Biochemist: What kind of surface does this 71-residue minibinder cover on its target, the ribonuclease P protein component from the Terrabacteria group? These are the two chains, each numbered sequentially.
Target: MKHFNSIKKNRDFQEVYQNGRSLANKLLVMYIKKTDRPETRIGISVSRKVGNSVVRHRITRLIRESFRLHEDMVETGLDIVVVVRAAAKEENYKTIESAYLHLCGLHNILKKESK
Starting binder: GIKRLYNEIKAAKKKGKDIEGMLRTLLKMLVEAEGMDLKTAKKMLLEVALNADSAELMEAAFDAIVAVDNQ

A model of the two together, with the target as the first chain:
């Protein structure tokens, strides 16, 4: 079982929010900051205004799974913070995955296949 | 101005007072501001987003943050 690289400290979330760049679609906001570390980490923020704890844990799991399954496709050395928007509340895995990958593409952090 | 309102919001938050109206005013002022330091504006917008009680205000603040980053 592979260790999941997550951002845990509030200070690290704040660093990405303040000094990273951000793009959004209807479902998610994605912040990205380059770091000196070799591994890419993900932090996931879901406001209580999106839903109760069951809803928030569900959406968090869907985004973690999207990150995990596509980790080899994403550039290394990044801190990524994904903020969940209210419209994501009831969306299924395929829709969340598509929204996540869409933002990765917009940020131009997908690895090139031609290596 | 903006800085005074921001400080009043922080004080009211410490006292546990309802700050939703002040957050809405701060958001409006930040959106309409000209020449404000973008990192400072983003910091204040983030305060709005994280402390909003309504999803609508939270979303408006995040929209504003993204707009700042896309300039």
């Amino acid at each position: 079982m592979k260790h999941f690289n997550s951002i845990k400290k509030n200070r690290d979330f704040q660093e990405v929010y303040q000094n990273g760049r951000s793009l959004a679609n209807k479902l998610l906001v994605m912040y990205i900051k380059k770091t000196d570390r070799p591994e890419t980490r993900i932090g996931i923020s879901v406001s209580r205004k999106v839903g109760n704890s069951v809803v928030r844990h569900r959406i968090t799991r869907l985004i973690r799974e999207s990150f995990r399954l596509h980790e080899d496709m994403v550039e290394t050395g990044l801190d990524i913070v994904v903020v969940v928007r209210a419209a994501a509340k009831e969306e299924n895995y395929k829709t969340i995955e598509s929204a996540y990958l869409h933002l990765c593409g917009l940020h131009n952090i997908l690895k090139k296949e031609s290596k | 101005g903006i800085k005074r309102l921001y400080n009043e919001i922080k004080a009211a938050k410490k006292k546990g007072k309802d700050i939703e109206g002040m957050l809405r005013t701060l958001l409006k002022m930040l959106v309409e501001a000209e020449g404000m330091d973008l990192k400072t504006a983003k910091k204040m917008l983030l305060e709005v987003a994280l402390n909003a009680d309504s999803a609508e205000l939270m979303e408006a603040a995040f929209d504003a943050i993204v707009a700042v980053d896309n300039q």

Structural biologist: It covers a mixed surface. The target offers Tyr17 and Gln18 on a helix, Ser22, Leu23, Ala24 and Tyr31 on strands, and a more basic edge with Lys49 and Arg85. The binder meets it with its third and fourth helices. Lys42 and Leu46 lie near Tyr17, Phe62 rests against Val83, Val66 covers Leu23 and Ala24, and Glu59 and Asp63 both form salt bridges with Arg85. All of this is computed: the structures are models, and whether a mutation helps, harms or preserves binding is also a computational judgment, not a measurement.

Biochemist: Start with Glu59 on helix 4. Is the Glu59 to Ser variant a weaker or stronger partner for the target?

Structural biologist: Weaker, it appears from the predictions, so the starting design remains the baseline. Glu59 lies against the target's Arg85, forms a salt bridge with it, and hydrogen-bonds to the backbone of Ala86. Ser59 cannot be placed reliably in the model. The likely reason is charge: serine has none to offer the arginine.

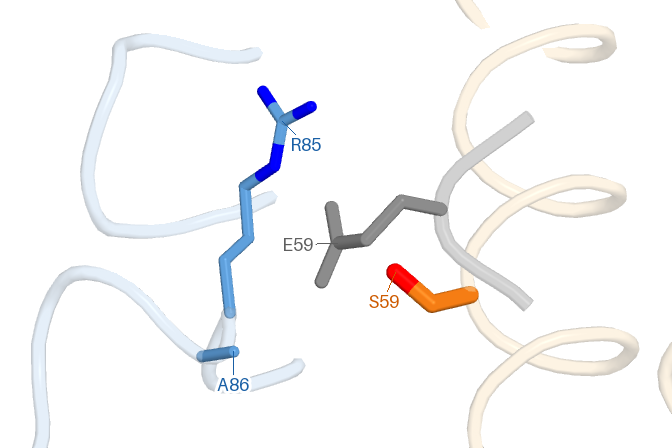
Glu59 to Ser, with the old side chain in gray, the new one in orange, and the target's Arg85 and Ala86 in blue. Here and below, any dashes link polar atoms that lie close in one sampled model; a bond that most other predictions lack is treated as absent in the text.

Biochemist: When you have a moment, I would like to know how the Glu59 to Asp variant compares with the baseline in its affinity for the target.

Structural biologist: It is predicted to outperform it by a wide margin, and Asp59 is carried forward. The shorter acid keeps the salt bridge with Arg85 but gives up the hydrogen bond to Ala86's backbone. Elsewhere, the binder's Val66 gains contact with Ser22. Retaining the negative charge fits the result, but the contacts don't explain why aspartate should be so much better than glutamate.

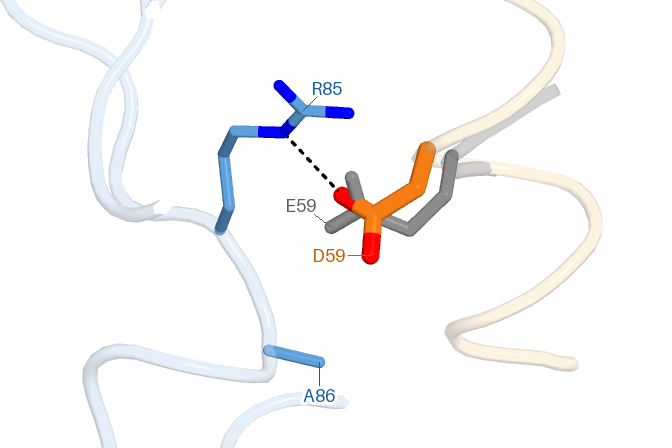
Glu59 to Asp, shown with the target's Arg85 and Ala86.

Biochemist: One turn earlier on that helix is Met58. Is it true that Met58 to Lys would leave binding to the target unaffected?

Structural biologist: No, binding would drop sharply, according to the prediction, and the baseline keeps its methionine. Met58 rests against the target's Ser47, while Lys58 has no dependable position in the model. A nonpolar side chain has been exchanged for a charged one close to the target's own Lys49 and Arg85, so loss of nonpolar contact, perhaps with some charge repulsion, is a reasonable inference.

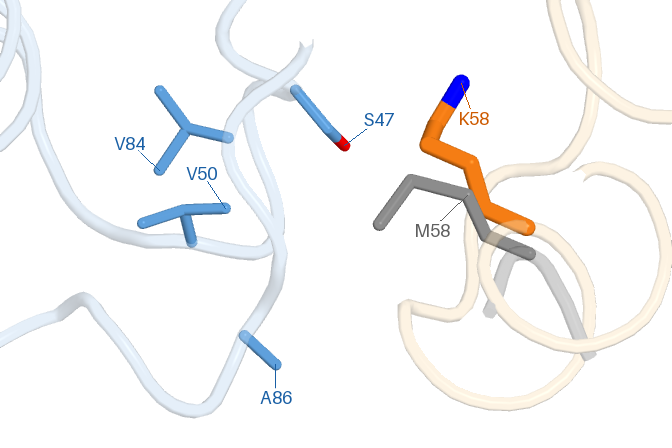
Met58 to Lys, shown with the target's Ser47, Val50, Val84 and Ala86.

Biochemist: Now Ile65, also on helix 4. Pick the right word for the Ile65 to Ala variant's binding: stronger or weaker?

Structural biologist: Stronger, by prediction, and Ala65 joins Asp59 in the baseline. Isoleucine makes only light contact with the target's Ser22 and Tyr31, and alanine does the same. Around it, Lys42 gains a hydrogen bond to the backbone of Gln18 and Leu50 comes to rest on Tyr17, while Phe62 loses Val29. Little was at stake at position 65 itself, which may be why the smaller residue is tolerated. The contacts don't settle why it is an improvement.

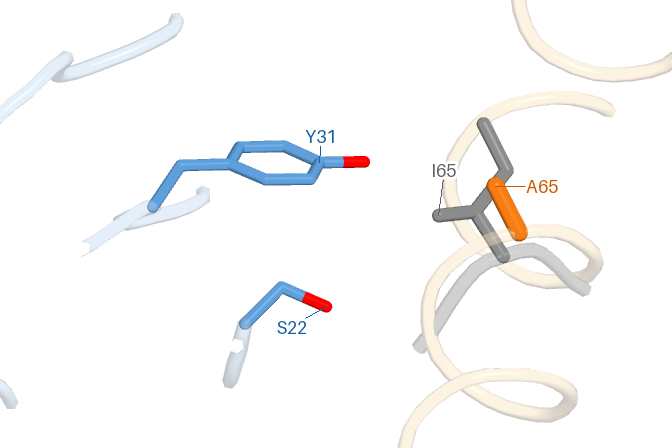
Ile65 to Ala, shown with the target's Ser22 and Tyr31.

Biochemist: That brings in Leu50, near the end of helix 3. Is the Leu50 to Val variant a weaker or stronger partner?

Structural biologist: Much weaker, it appears in the modelling, so Leu50 stays. In the baseline, the leucine lies against the target's Tyr17. Valine is also nonpolar but smaller, and it makes no lasting contact with the target. The shorter reach probably matters here.

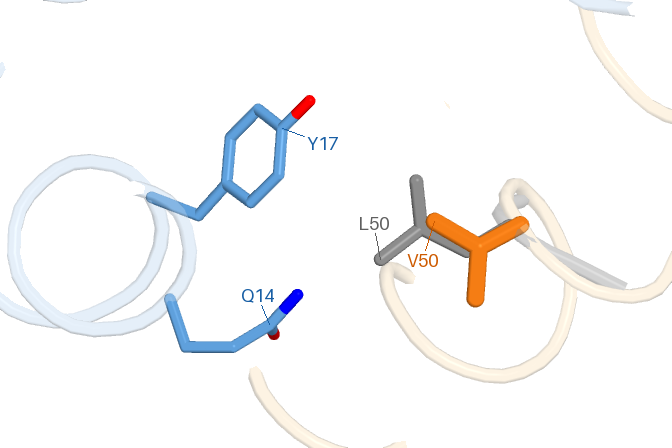
Leu50 to Val, shown with the target's Gln14 and Tyr17.

Biochemist: Phe62 sits in the middle of the helix 4 face. How does the Phe62 to Met variant compare with the baseline in affinity?

Structural biologist: It falls far short in the predictions, and the baseline is unchanged. Phe62 touches the target's Tyr31 and Val83. Met62 keeps both and adds Val29, yet Leu50 loses its contact with Tyr17. A tally of contacts at position 62 would not have foretold this. One possible reason is that methionine, though nonpolar, lacks the aromatic ring.

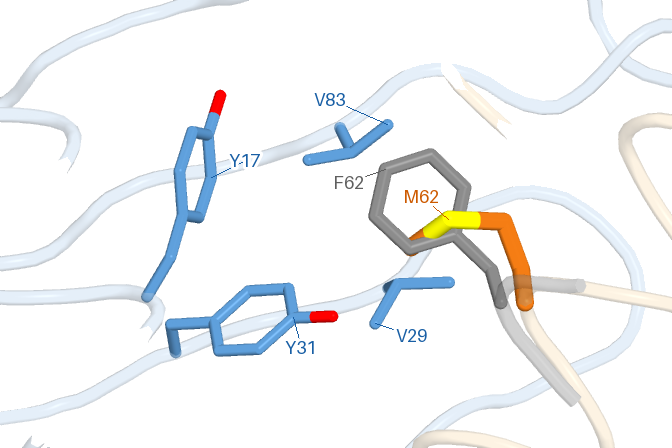
Phe62 to Met, shown with the target's Tyr17, Val29, Tyr31 and Val83.

Biochemist: And would Phe62 to Leu leave binding unaffected?

Structural biologist: No, the computed binding would fall, again by a large amount, so phenylalanine remains. Leu62 reaches Val29 and Val83 but no longer Tyr31. Other residues partly rearrange: Lys39 gains a hydrogen bond to Asn19 and Met58 now meets Arg85 and Ala86, while Lys42 leaves Gln18 and Leu50 leaves Tyr17. As with methionine, the missing aromatic ring is a plausible cause, and the new contacts evidently don't make up for it.

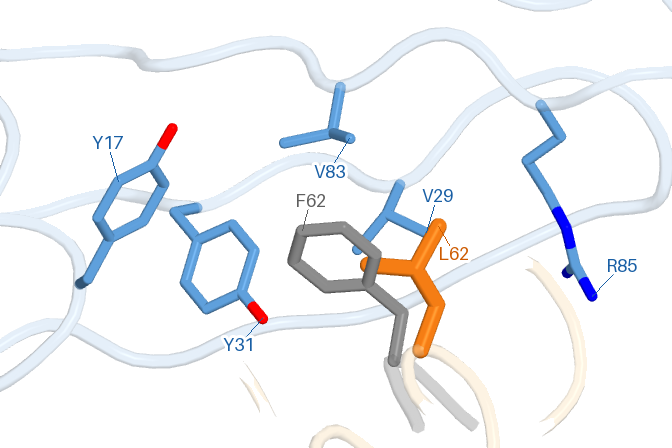
Phe62 to Leu, shown with the target's Tyr17, Val29, Tyr31, Val83 and Arg85.

Biochemist: Back to helix 3, where Leu46 faces Tyr17. Which word suits the Leu46 to Gln variant's binding, stronger or weaker?

Structural biologist: Weaker, and by a large predicted margin, so this candidate is set aside. Leu46 rests on the target's Tyr17, whereas the model cannot place Gln46 with confidence. Glutamine is polar, and that probably suits the aromatic face of a tyrosine less well than leucine does.

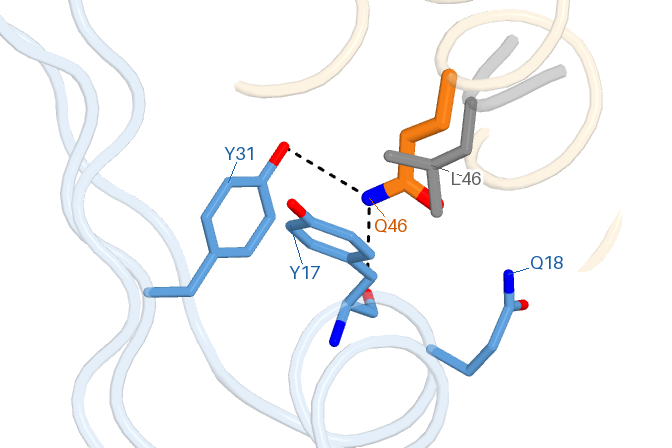
Leu46 to Gln, shown with the target's Tyr17, Gln18 and Tyr31.

Biochemist: Returning to position 62, is the Phe62 to Ala variant a weaker or stronger partner for the target?

Structural biologist: Far weaker, it appears from the computed ranking, and Phe62 is kept. The phenylalanine's contacts with Tyr31 and Val83 have no reliable replacement, since the model doesn't place Ala62 confidently. Alanine is both small and non-aromatic, so this candidate alone cannot tell us which property matters.

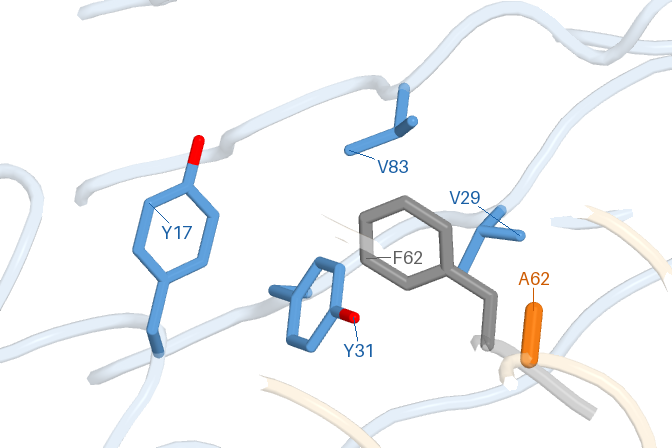
Phe62 to Ala, shown with the target's Tyr17, Val29, Tyr31 and Val83.

Biochemist: Lys43 is on helix 3, near the target's Gln18. How does the Lys43 to Thr variant measure up to the baseline?

Structural biologist: It is predicted to match it closely, so the baseline keeps its lysine. Lys43 makes only slight contact with Gln18. Thr43 forms a hydrogen bond to that same residue, yet the ranking hardly moves. One added polar contact seems to be worth little at this spot.

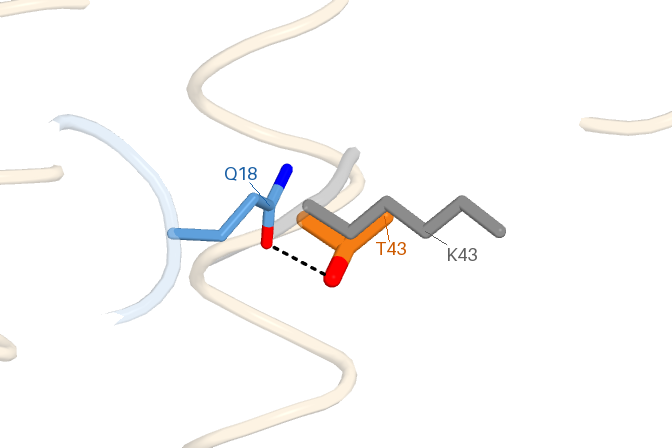
Lys43 to Thr, shown with the target's Gln18.

Biochemist: Asp53 lies in the loop between helices 3 and 4, beside the target's Lys49. Is it true that Asp53 to Asn would leave binding unaffected?

Structural biologist: Yes, essentially unaffected, as far as the prediction can tell, and the aspartate is retained. Asp53 touches Lys49 and forms a salt bridge with it. Asn53 keeps the touch but, being neutral, loses the salt bridge. This particular ion pair therefore seems to contribute little.

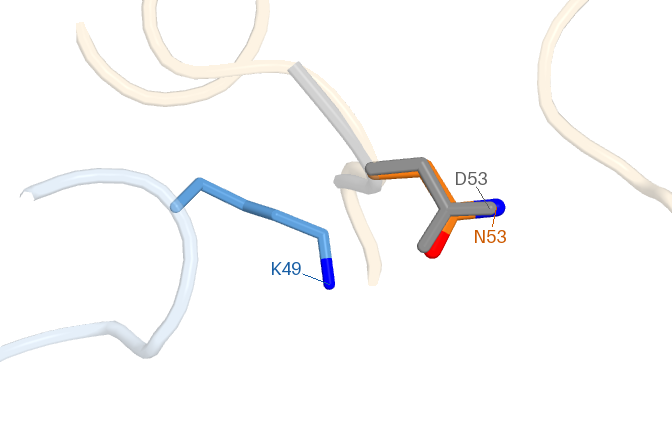
Asp53 to Asn, shown with the target's Lys49.

Biochemist: Compare that with Asp59, now part of the baseline. For the Asp59 to His variant, is the word stronger or weaker?

Structural biologist: Weaker, with a large predicted loss, so Asp59 stays. The aspartate lies against Arg85 and forms a salt bridge with it. His59 still touches Arg85, adds Ala86 and hydrogen-bonds to Ala86's backbone, but the salt bridge is gone. Serine, also without a negative charge, was unfavorable here too, which supports the inference that this position needs an acid.

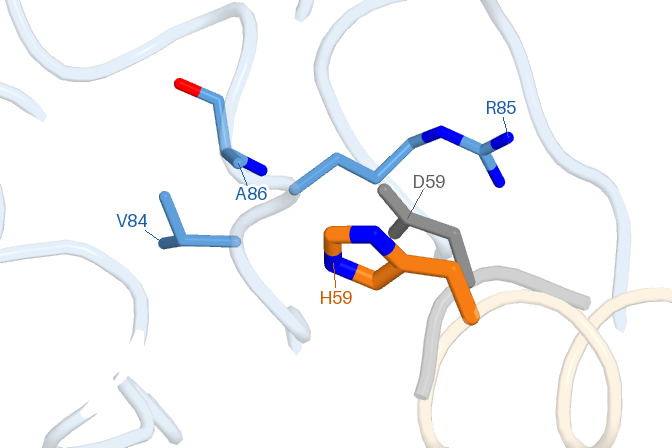
Asp59 to His, shown with the target's Val84, Arg85 and Ala86.

Biochemist: Asp69, near the end of helix 4, hydrogen-bonds to the target's Ser22. Does Asp69 to Gln make a weaker or stronger partner?

Structural biologist: Much weaker, it appears in the predictions, and the baseline holds. Gln69 leaves Ser22, contacts Leu23 and Ala24, and hydrogen-bonds to Ala24's backbone. The whole pose also shifts: Lys42 exchanges its hydrogen bonds to the backbones of Tyr17 and Gln18 for one to Ser22, and Leu46 and Leu50 move to Val29 and Val83. Glutamine is longer and uncharged, which may disfavor the original arrangement, but the shift makes any single cause uncertain.

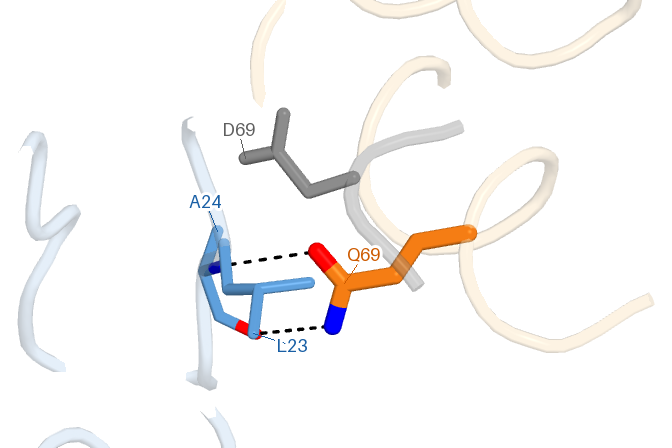
Asp69 to Gln, with the old binder laid onto the new pose and the target's Leu23 and Ala24 shown.

Biochemist: Position 58 again, this time with a neutral polar residue. How does the Met58 to Asn variant compare with the baseline?

Structural biologist: It is expected to fall well short, so Met58 remains. The methionine brushes a broad patch of the target: Ser47, Val50, Val84, Arg85 and Ala86. Asn58 makes only light contact with Ser47. Since asparagine carries no charge, repulsion cannot be the whole story at this position. Loss of a larger, nonpolar side chain fits both this candidate and the lysine one.

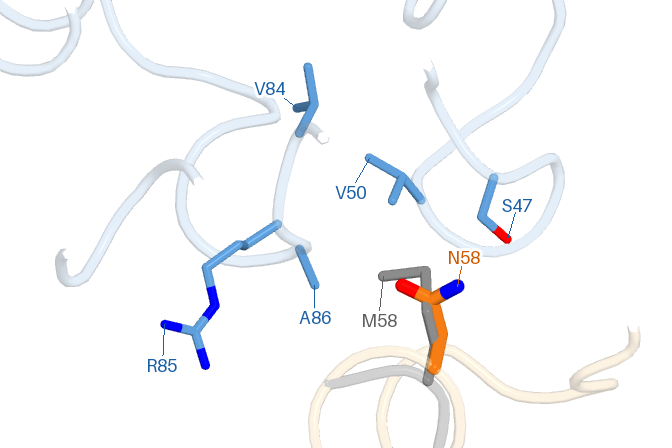
Met58 to Asn, shown with the target's Ser47, Val50, Val84, Arg85 and Ala86.

Biochemist: And position 62 with a histidine. Would Phe62 to His leave binding unaffected?

Structural biologist: No, binding would rise, the prediction says, and His62 enters the baseline alongside Asp59 and Ala65. It keeps Phe62's contacts with Tyr31 and Val83 and adds a hydrogen bond to Tyr31. Leu46 also gains Tyr31, while Lys42 loses its contacts with Gln18 and Leu50 loses Tyr17. Histidine is aromatic as well as polar, unlike the methionine, leucine and alanine tried here, so a ring that can also hydrogen-bond is a sensible explanation.

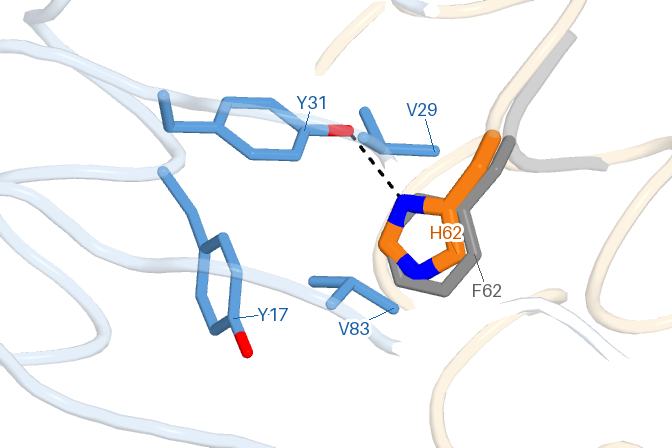
Phe62 to His, shown with the target's Tyr17, Val29, Tyr31 and Val83.

Biochemist: Asn70 is next to the C-terminus and hydrogen-bonds to the backbone of the target's Ser22. Which is it for the Asn70 to Tyr variant, stronger or weaker?

Structural biologist: Weaker, by a large margin in the computed ranking, so asparagine stays. Tyr70 keeps the hydrogen bond to Ser22's backbone and even adds contact with Leu23. The listed contacts therefore don't explain the drop. Tyrosine's greater bulk may be a burden here, but that is only a guess.

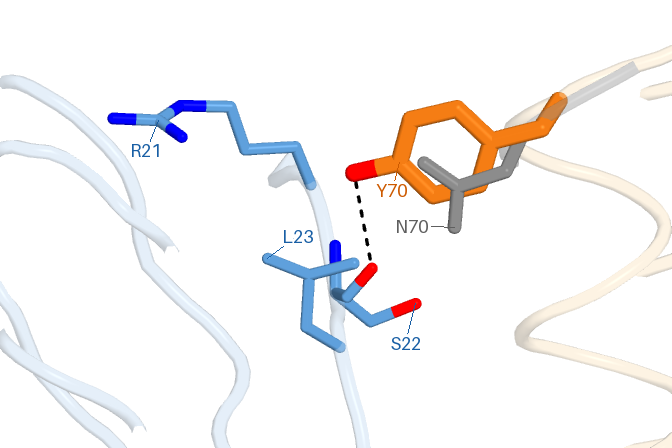
Asn70 to Tyr, shown with the target's Arg21, Ser22 and Leu23.

Biochemist: Which design stands as the overall best, then?

Structural biologist: The one combining Glu59 to Asp, Ile65 to Ala and Phe62 to His. It is predicted to bind far better than the start, and its interface is modelled with confidence, though real binding remains unknown.
Final binder: GIKRLYNEIKAAKKKGKDIEGMLRTLLKMLVEAEGMDLKTAKKMLLEVALNADSAELMDAAHDAAVAVDNQ

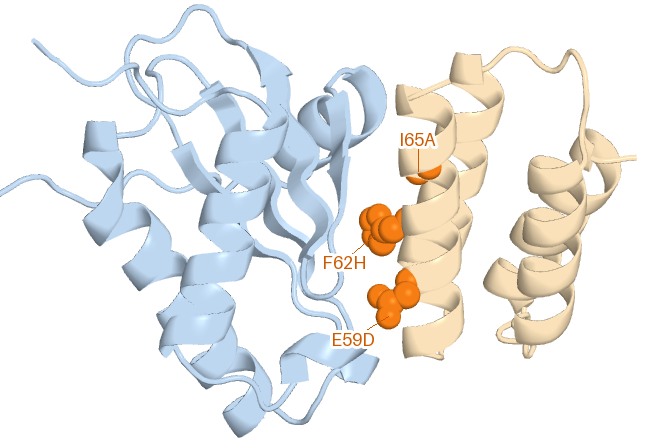
The whole final complex, with the target in pale blue, the binder in pale orange, and the side chains that differ from the start as orange spheres.

Biochemist: So what does this target want from a binder?

Structural biologist: The predictions favor an acid at position 59, facing Arg85, with aspartate preferred to glutamate; serine and histidine there are best avoided. At position 62, they favor an aromatic side chain against Tyr31 and Val83, and histidine above phenylalanine. Position 58 calls for methionine rather than lysine or asparagine, and position 46 for leucine rather than glutamine against Tyr17.

Leucine is also favored over valine at position 50, although its Tyr17 contact disappears in the better His62 design, so that contact can't be the full reason. Near Ser22, the predictions favor keeping Asp69 and Asn70, each judged against a single replacement. Position 65 accepts a small alanine, while positions 43 and 53 tolerate the changes tried. The broader lesson is to avoid counting contacts as if they were equal: the salt bridge to Arg85 appears to matter far more than the one to Lys49.